The binder, a nanobody, covers a stretch of strands and adjoining loops on a YbjN domain-containing protein from Thalassobacter. This surface is rich in acidic side chains, with a group of aromatic rings and a few basic residues among them. All structures and binding outcomes here are predictions from modeled complexes, not measurements.

Target sequence: MRRTLLLLSFFLFSATVAQAQSVDPARPFSVIKALQEMGYRAQLEVDSVGDPRIESQLEGVDYYIWFYGCTDNADCTSWKLSVGFDLNNGLTLQKANEWNSAKLMGSVYLDDESDPYLEHYIIAKGGVSGVLFEEMISRWSYAVSSFKDHINW

Starting binder: QVQLVETGGGLVQTGGSLRLSCKASGRGIRLYAMGWFRQAPGKERDFVAKISKKGDSTTYADSVKGRFTISRDNASNMVYLLMNNLKPEDTAVYYCAAIRRFGNSYDPKLIEEYWGQGTQVTVSS

Co-folded model of the target and the binder:
């Protein structure tokens, strides 16, 4: 009677679940990679209070991604997309309000020199999917293009 | 990053004149409001003068109005402070500053500030 000891090598499938890579304010490099995969230049910076900031470009203008909801300059939970336009004579409050009352994405306000800033705030605690991030940037690109037309840039 | 270097300080008699210069390097100064501040020994840093990024608006501390003139040359990345009719109370270290706001917010993260190392101005009796 041959007792065949079947050594069942339990291959520990370490299913490292390759978590679908999210784009997350808590991981600034994930945002850099997502922008670069879309074909955008992206540079990681540090803002005046030590929080992450990203400088990028689209529609022929430089814009910033500001990181908010940070703990000790890390583990941030939200973004603000922001682009400023340096106009010779600024923009009127009436022209800014026309934009704000007509558009779903991108709020505009004027600085002390009446130069417009187009901005969009995004709550992203826990990250967003790459598909959602791509859609957000594509819609941001459209908003920037439309705003340039609105102000005759 | 903007780096600022002040020159033109020195010793001068009461009633005399000096012209301070501030040379910027790095990003340049086109997008920055520029200012001069001063700090006397044992005192807080005080505002002296400010000029808008476009150069069309200037602001002065009351103690220097009519005596000091701020100007800028964006092409050469230079800012100047012409100081006339100097008084002993003008004795201080003078600092050049570059200030950028990203909008009209007072949120500290939306304000960039760069400072020079300063130049000494001494006004003797």
């Amino acid at each position: 009677m041959r007792r065949t000891l079947l050594l069942l090598s339990f291959f520990l499938f370490s299913a490292t679940v390759a978590q679908a890579q999210s784009v997350d304010p808590a991981r600034p490099f994930s945002v850099i990679k997502a922008l670069q995969e879309m074909g955008y230049r992206a540079q990681l910076e540090v803002d005046s209070v030590g929080d992450p900031r990203i400088e990028s470009q689209l529609e022929g203008v430089d814009y910033y991604i500001w990181f908010y909801g940070c703990t000790d300059n890390a583990d941030c939970t939200s973004w603000k997309l922001s682009v400023g336009f340096d106009l010779n004579n600024g923009l009127t409050l009436q022209k800014a309000n026309e934009w704000n009352s007509a558009k779903l994405m991108g709020s505009v306000y004027l600085d002390d020199e009446s130069d417009p800033y187009l901005e969009h705030y995004i709550i992203a605690k826990g990250g967003v999917s790459g598909v959602l991030f791509e859609e957000m940037i594509s819609r941001w690109s459209y908003a920037v293009s439309s705003f340039k037309d609105h102000i005759n840039w | 990053q903007v780096q600022l270097v002040e020159t033109g300080g020195g010793l001068v008699q009461t009633g005399g004149s000096l012209r301070l210069s501030c040379k910027a390097s790095g990003r340049g100064i086109r997008l920055y409001a520029m200012g001069w501040f001063r700090q006397a020994p044992g005192k807080e840093r005080d505002f002296v003068a400010k000029i808008s990024k476009k150069g069309d608006s200037t602001t002065y501390a009351d103690s220097v109005k009519g005596r000091f003139t701020i100007s800028r040359d964006n092409a050469s990345n230079m800012v100047y402070l012409l100081m006339n009719n100097l008084k002993p109370e003008d004795t201080a270290v003078y600092y050049c500053a570059a200030i950028r706001r990203f909008g009209n917010s007072y949120d500290p993260k939306l304000i960039e500030e760069y400072w020079g190392q300063g130049t000494q101005v001494t006004v003797s009796s």

Numbering runs sequentially along each chain rather than by an antibody scheme, and residues are the binder's unless marked as the target's. Each design is compared with the baseline, the best design so far.

## Design 1

Q: In CDR1, R27 forms a salt bridge with target E45 and lies near the like charge of target R53. In CDR3, P108 grazes target S48 and V49. Does R27K with P108G retain, exceed or fall short of the baseline's binding?

A: It is predicted to fall short. No reliable pose emerges to explain why, and the starting binder remains the baseline.

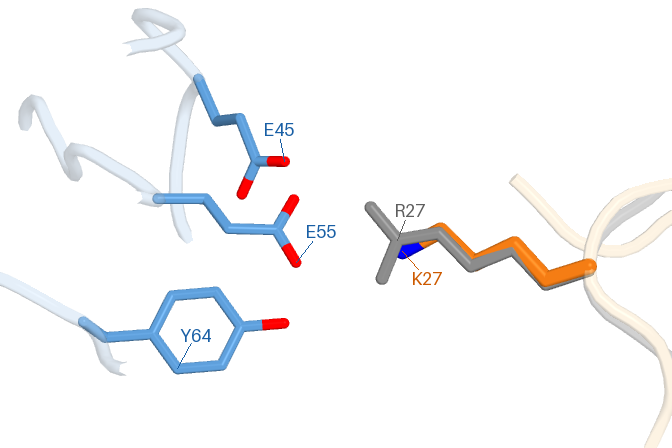
R27K, laid onto the earlier pose, near target E45, E55 and Y64, with the old side chain gray, the new one orange and target residues blue. In every panel, a dashed line is a polar contact in that particular model; the text goes by what most predictions agree on, which may be fewer bonds.

## Design 2

Q: In CDR3, R100 brushes target Y64 and L110 rests against target W66. With R100S and L110F, does the binder still hold on as well?

A: No, its predicted hold is far weaker, and both edits are dropped. The pose is uncertain. A rigid ring may fit poorly where leucine sits, or the loop may need its arginine.

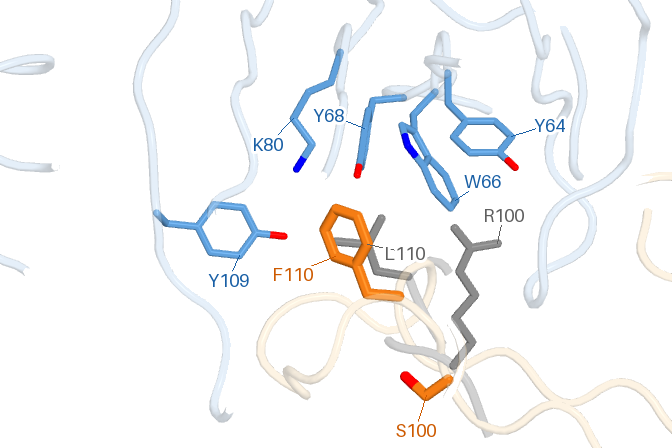
L110F and R100S with target Y64, W66, Y68, K80 and Y109.

## Design 3

Q: R101 in CDR3 pairs with target D112, and its backbone hydrogen-bonds to target Y117. P108 skims target S48 and V49. Is binding stronger or weaker with R101Y and P108R?

A: Weaker, by prediction, so the baseline stays. Y101 keeps the backbone bond and R108 makes one to target S48, but the salt bridge to target D112 disappears, as does that between R27 and target E45. Neither edit can be blamed alone.

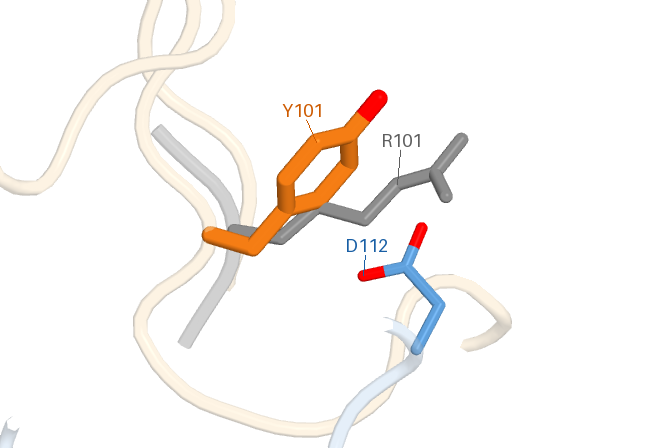
R101Y beside target D112.

## Design 4

Q: Next to R101, with its links to target D112 and Y117, F102 lies against target Y64 and W66. Is R101D with F102Y neutral for binding?

A: No, it is computed to be detrimental and is set aside. The backbone bond and ring packing survive. A plausible cost is placing a negative charge where a positive one paired with target D112.

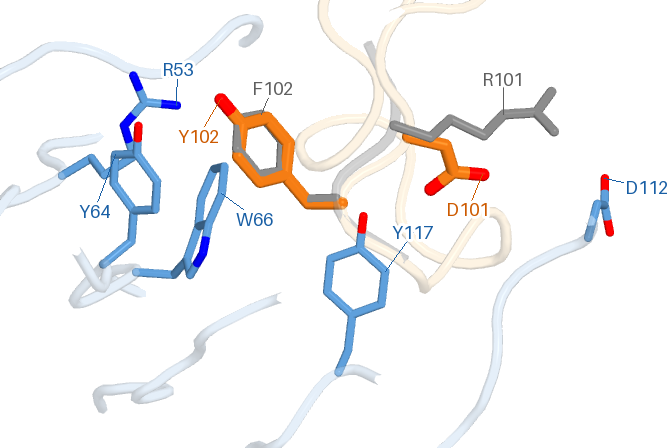
F102Y and R101D with target R53, Y64, W66, D112 and Y117.

## Design 5

Q: K109 in CDR3 nestles against target D47, V49 and Y68, forms salt bridges with target D47 and D51, and hydrogen-bonds to the backbone of target F67. E112 pairs with target R53. Should K109R with E112G be avoided?

A: Yes, predicted binding drops steeply, with no dependable pose. Arginine's broad tip may not suit a site that holds lysine so closely, and glycine cannot replace glutamate's charge.

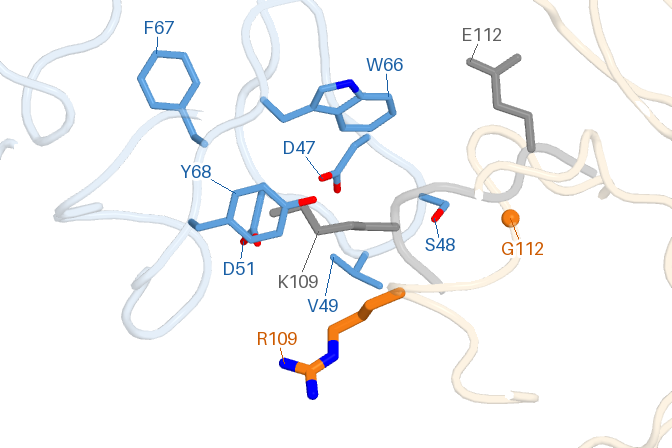
K109R and E112G with target residues including D47, V49, D51 and Y68.

## Design 6

Q: G103 in CDR3 lightly touches target Y109, D111 and Y117. Does G103D match, exceed or fall short of the baseline?

A: It falls far short in predicted binding and is discarded. Its placement is unresolved, but the position may have little room for a side chain, especially an acid near the target's own acids.

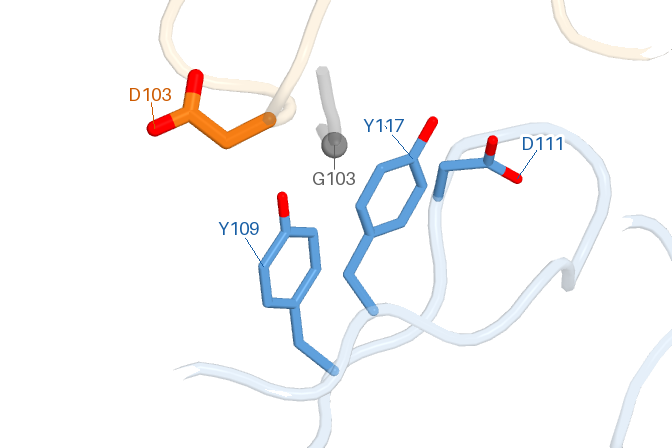
G103D with target Y109, D111 and Y117.

## Design 7

Q: P108 just reaches target S48 and V49, and further along CDR3 the backbone of I111 hydrogen-bonds to target S48. Does the binder hold on as well with P108W and I111H?

A: No, it is expected to hold on much less well, and the baseline stands. The new contacts cannot be read reliably. Losing proline's stiffness could change the loop's shape, though histidine may also contribute.

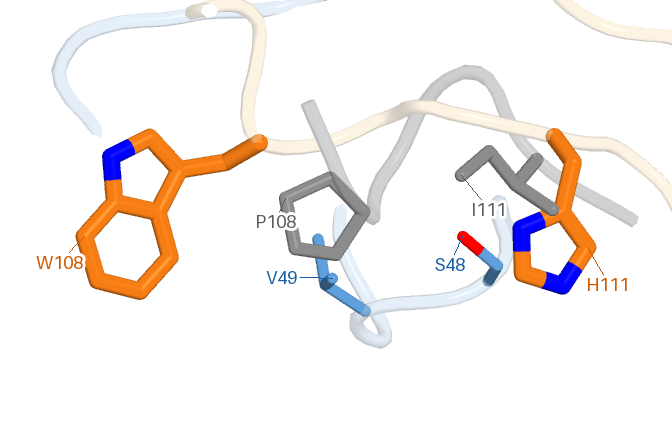
I111H and P108W near target S48 and V49.

## Design 8

Q: In CDR3, N104 grazes target Y109, L110, D111 and D112, while S105 has no lasting contact. Which word fits binding after N104Y and S105G: stronger or weaker?

A: Neither; it is predicted to be about equal, and the baseline is unchanged. Y104 only brushes target L110 and D111, so the ring seems to add little.

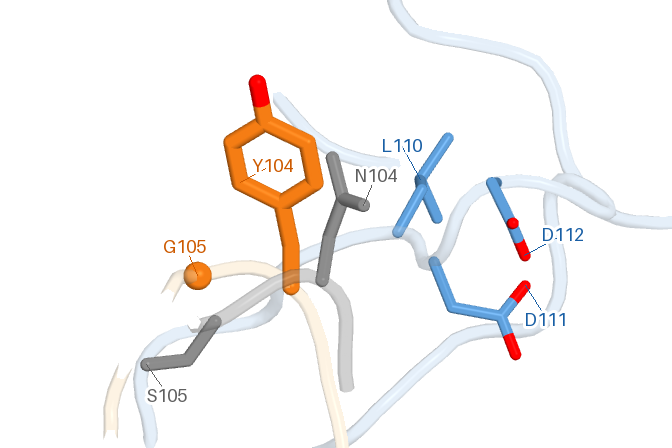
N104Y and S105G with target L110, D111 and D112.

## Design 9

Q: R100 makes glancing contact with target Y64, as P108 does with target S48 and V49. Is R100I with P108S a neutral change?

A: No, it is highly detrimental to modeled binding and is rejected. No trustworthy pose results. Since both original residues touch so little, one or both may matter for shaping CDR3.

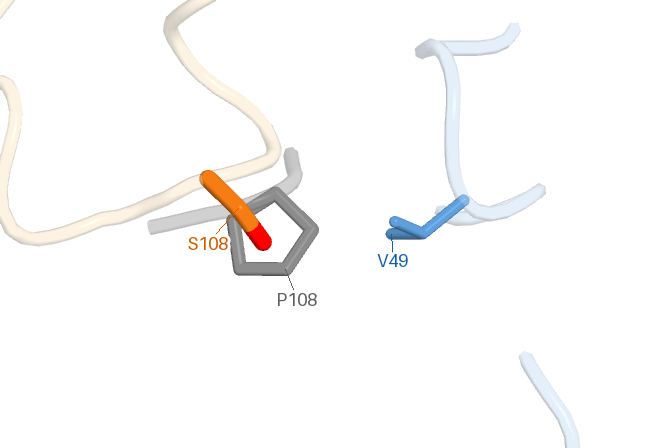
P108S beside target V49.

## Design 10

Q: S52 in CDR2 skims target E113. R101 has its salt bridge to target D112 and backbone bond to target Y117. Should S52T with R101I be avoided?

A: No, it boosts predicted binding and becomes the baseline. T52 has no persistent contact, and I101 keeps only the backbone bond. The salt bridge therefore appears dispensable, but the contacts do not explain the gain.

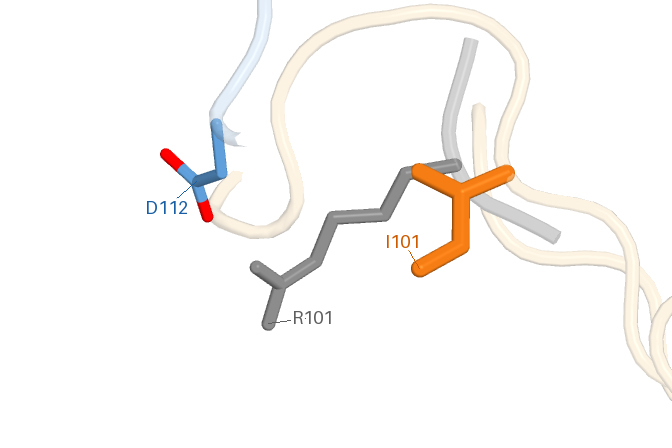
R101I beside target D112.

## Design 11

Q: In this baseline, K53 in CDR2 pairs with target D86. Does K53R retain, exceed or fall short of the baseline's binding?

A: It exceeds it in the prediction and is carried forward. The binder's R53 forms salt bridges with target D111, E113 and D115, adding packing and a backbone bond at target E113. T52 now rests on target E113, while K54 pairs with it and leans on target N88. Arginine's wide charged group probably spans this acidic cluster better than lysine can.

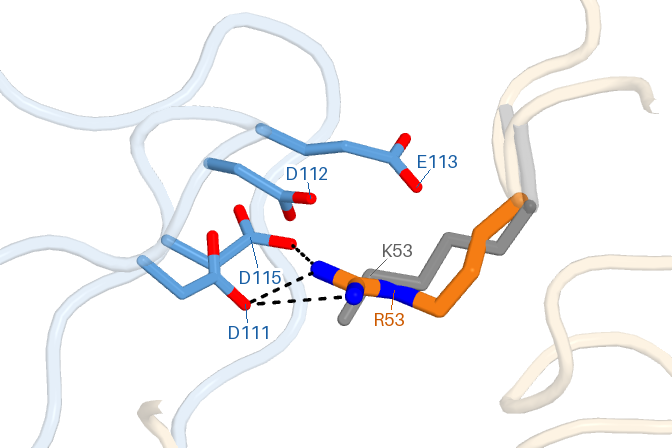
K53R with target D111, D112, E113 and D115, the old binder laid onto the new pose.

## Design 12

Q: R100 still brushes target Y64, and N104 now hydrogen-bonds to target Y109. With R100V and N104V, is the hold as good as before?

A: No, the modeled hold is much poorer, and neither edit is kept. V100 makes no regular contact, and V104 trades the hydrogen bond for packing against target Y109, L110 and D111. The lost bond or an altered loop shape could be responsible.

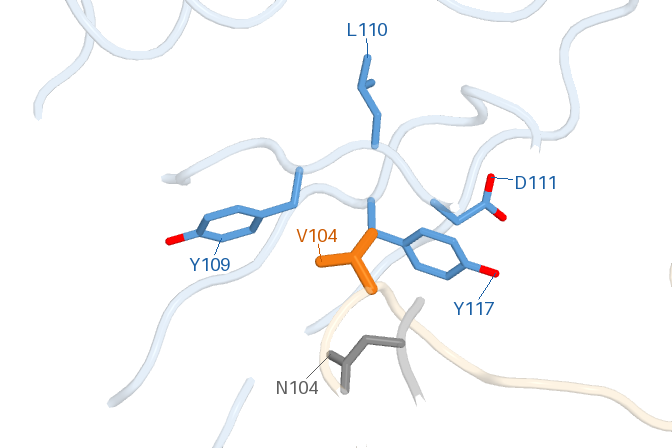
N104V with target Y109, L110, D111 and Y117.

## Design 13

Q: I111 meets target S48 through a backbone hydrogen bond. Does I111L make binding stronger or weaker?

A: Weaker, as computed, so isoleucine stays. The bond persists, leaving no explanation in the contacts. Isoleucine's branching close to the backbone may help steady the loop.

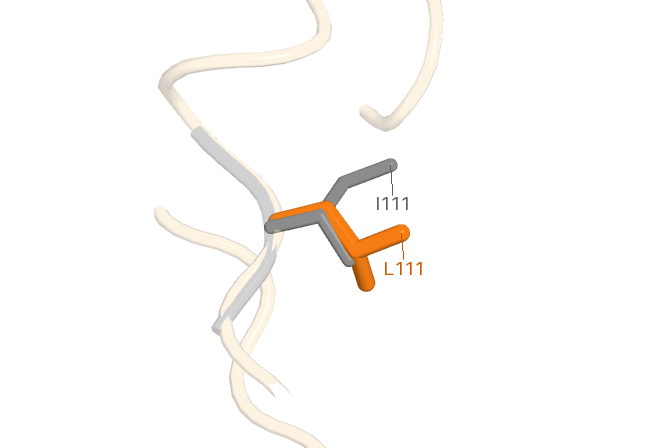
I111L, with no target residue near enough to draw.

## Design 14

Q: In CDR3, N104 hydrogen-bonds to target Y109 and D107 to target Y68. Is N104T with D107E neutral?

A: No, it is predicted to be very damaging, and the baseline holds. The pose is unsettled, but both edits shift the reach of a polar group, which could spoil those bonds.

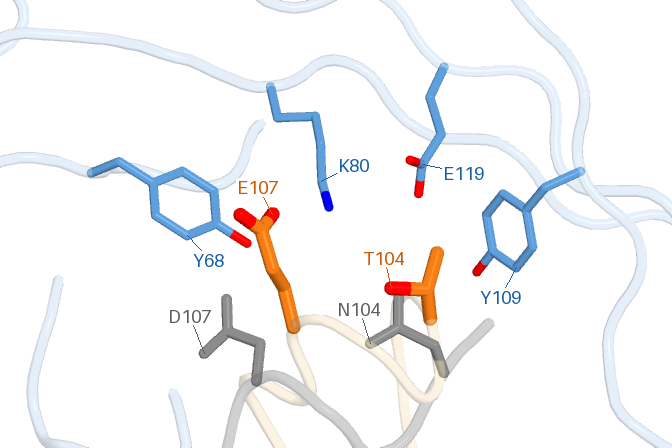
D107E and N104T with target Y68, K80, Y109 and E119.

## Design 15

Q: T52 sits against target E113, and G103 grazes target Y109, D111 and Y117. Should T52L with G103D be avoided?

A: Yes, computed binding drops sharply. L52 keeps the packing. D103 pairs with target K80 and presses on target Y109, but lies near the like charge of target E119. N104 bonds to the backbone of target L110 instead of target Y109, and the bonds from D107 to target Y68 and P108 to target S48 vanish. Repulsion and loop rearrangement likely outweigh the new salt bridge, consistent with G103D alone.

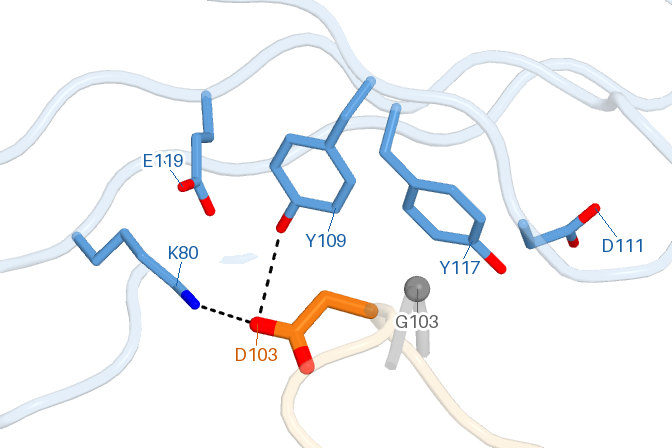
G103D with target K80, Y109, D111, Y117 and E119.

## Design 16

Q: G28 in CDR1 has no stable contact, and F102 lies against target Y64 and W66. Does G28N with F102Y retain, exceed or fall short of the baseline's binding?

A: It is predicted to exceed it, and both edits are kept. N28 also lacks a stable contact, and Y102 meets the same rings. L31 loses its packing against target D86, and K54 its salt bridge with target E113. These contacts do not account for the gain, and neither edit can take sole credit.

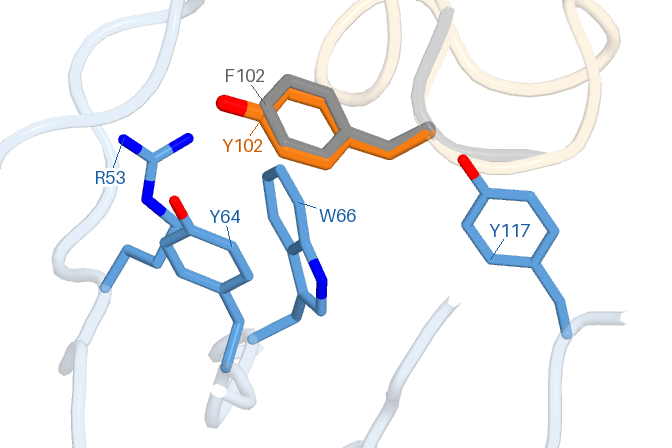
F102Y with target R53, Y64, W66 and Y117.

## What this target wants

The best design overall is design 16, carrying G28N, S52T, K53R, R101I and F102Y. Its predicted binding is far better than the starting binder's, and its interface is modeled with confidence.

Final sequence: QVQLVETGGGLVQTGGSLRLSCKASGRNIRLYAMGWFRQAPGKERDFVAKITRKGDSTTYADSVKGRFTISRDNASNMVYLLMNNLKPEDTAVYYCAAIRIYGNSYDPKLIEEYWGQGTQVTVSS

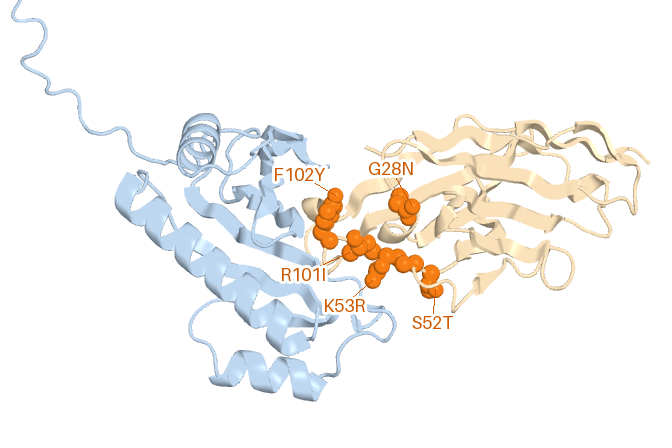
The whole final complex, with the target pale blue, the binder pale orange and side chains that differ from the start as orange spheres.

The predictions favor positive charges facing the target's acids. Arginine at binder position 53, the only edit to improve predicted binding on its own, engages target D111, E113 and D115. K54 pairs with target D115, R30 with target D86, R27 with target E55, and K109 with target D47 and D51. Conversely, E112 meets target R53.

They also favor an aromatic ring at binder position 102 against target Y64 and W66, leucine at 110 against target W66, and the short polar N104 and D107 bonding to target Y109 and Y68, respectively. Binder position 101 needs no positive charge.

The clearest edits to avoid are G103D and I111L, each unfavorable alone in the models. Every replacement of R100 or P108 also accompanies weaker predicted binding, though always alongside another edit. Across CDR3, the predictions argue for caution even where contact is light or the replacement looks chemically similar.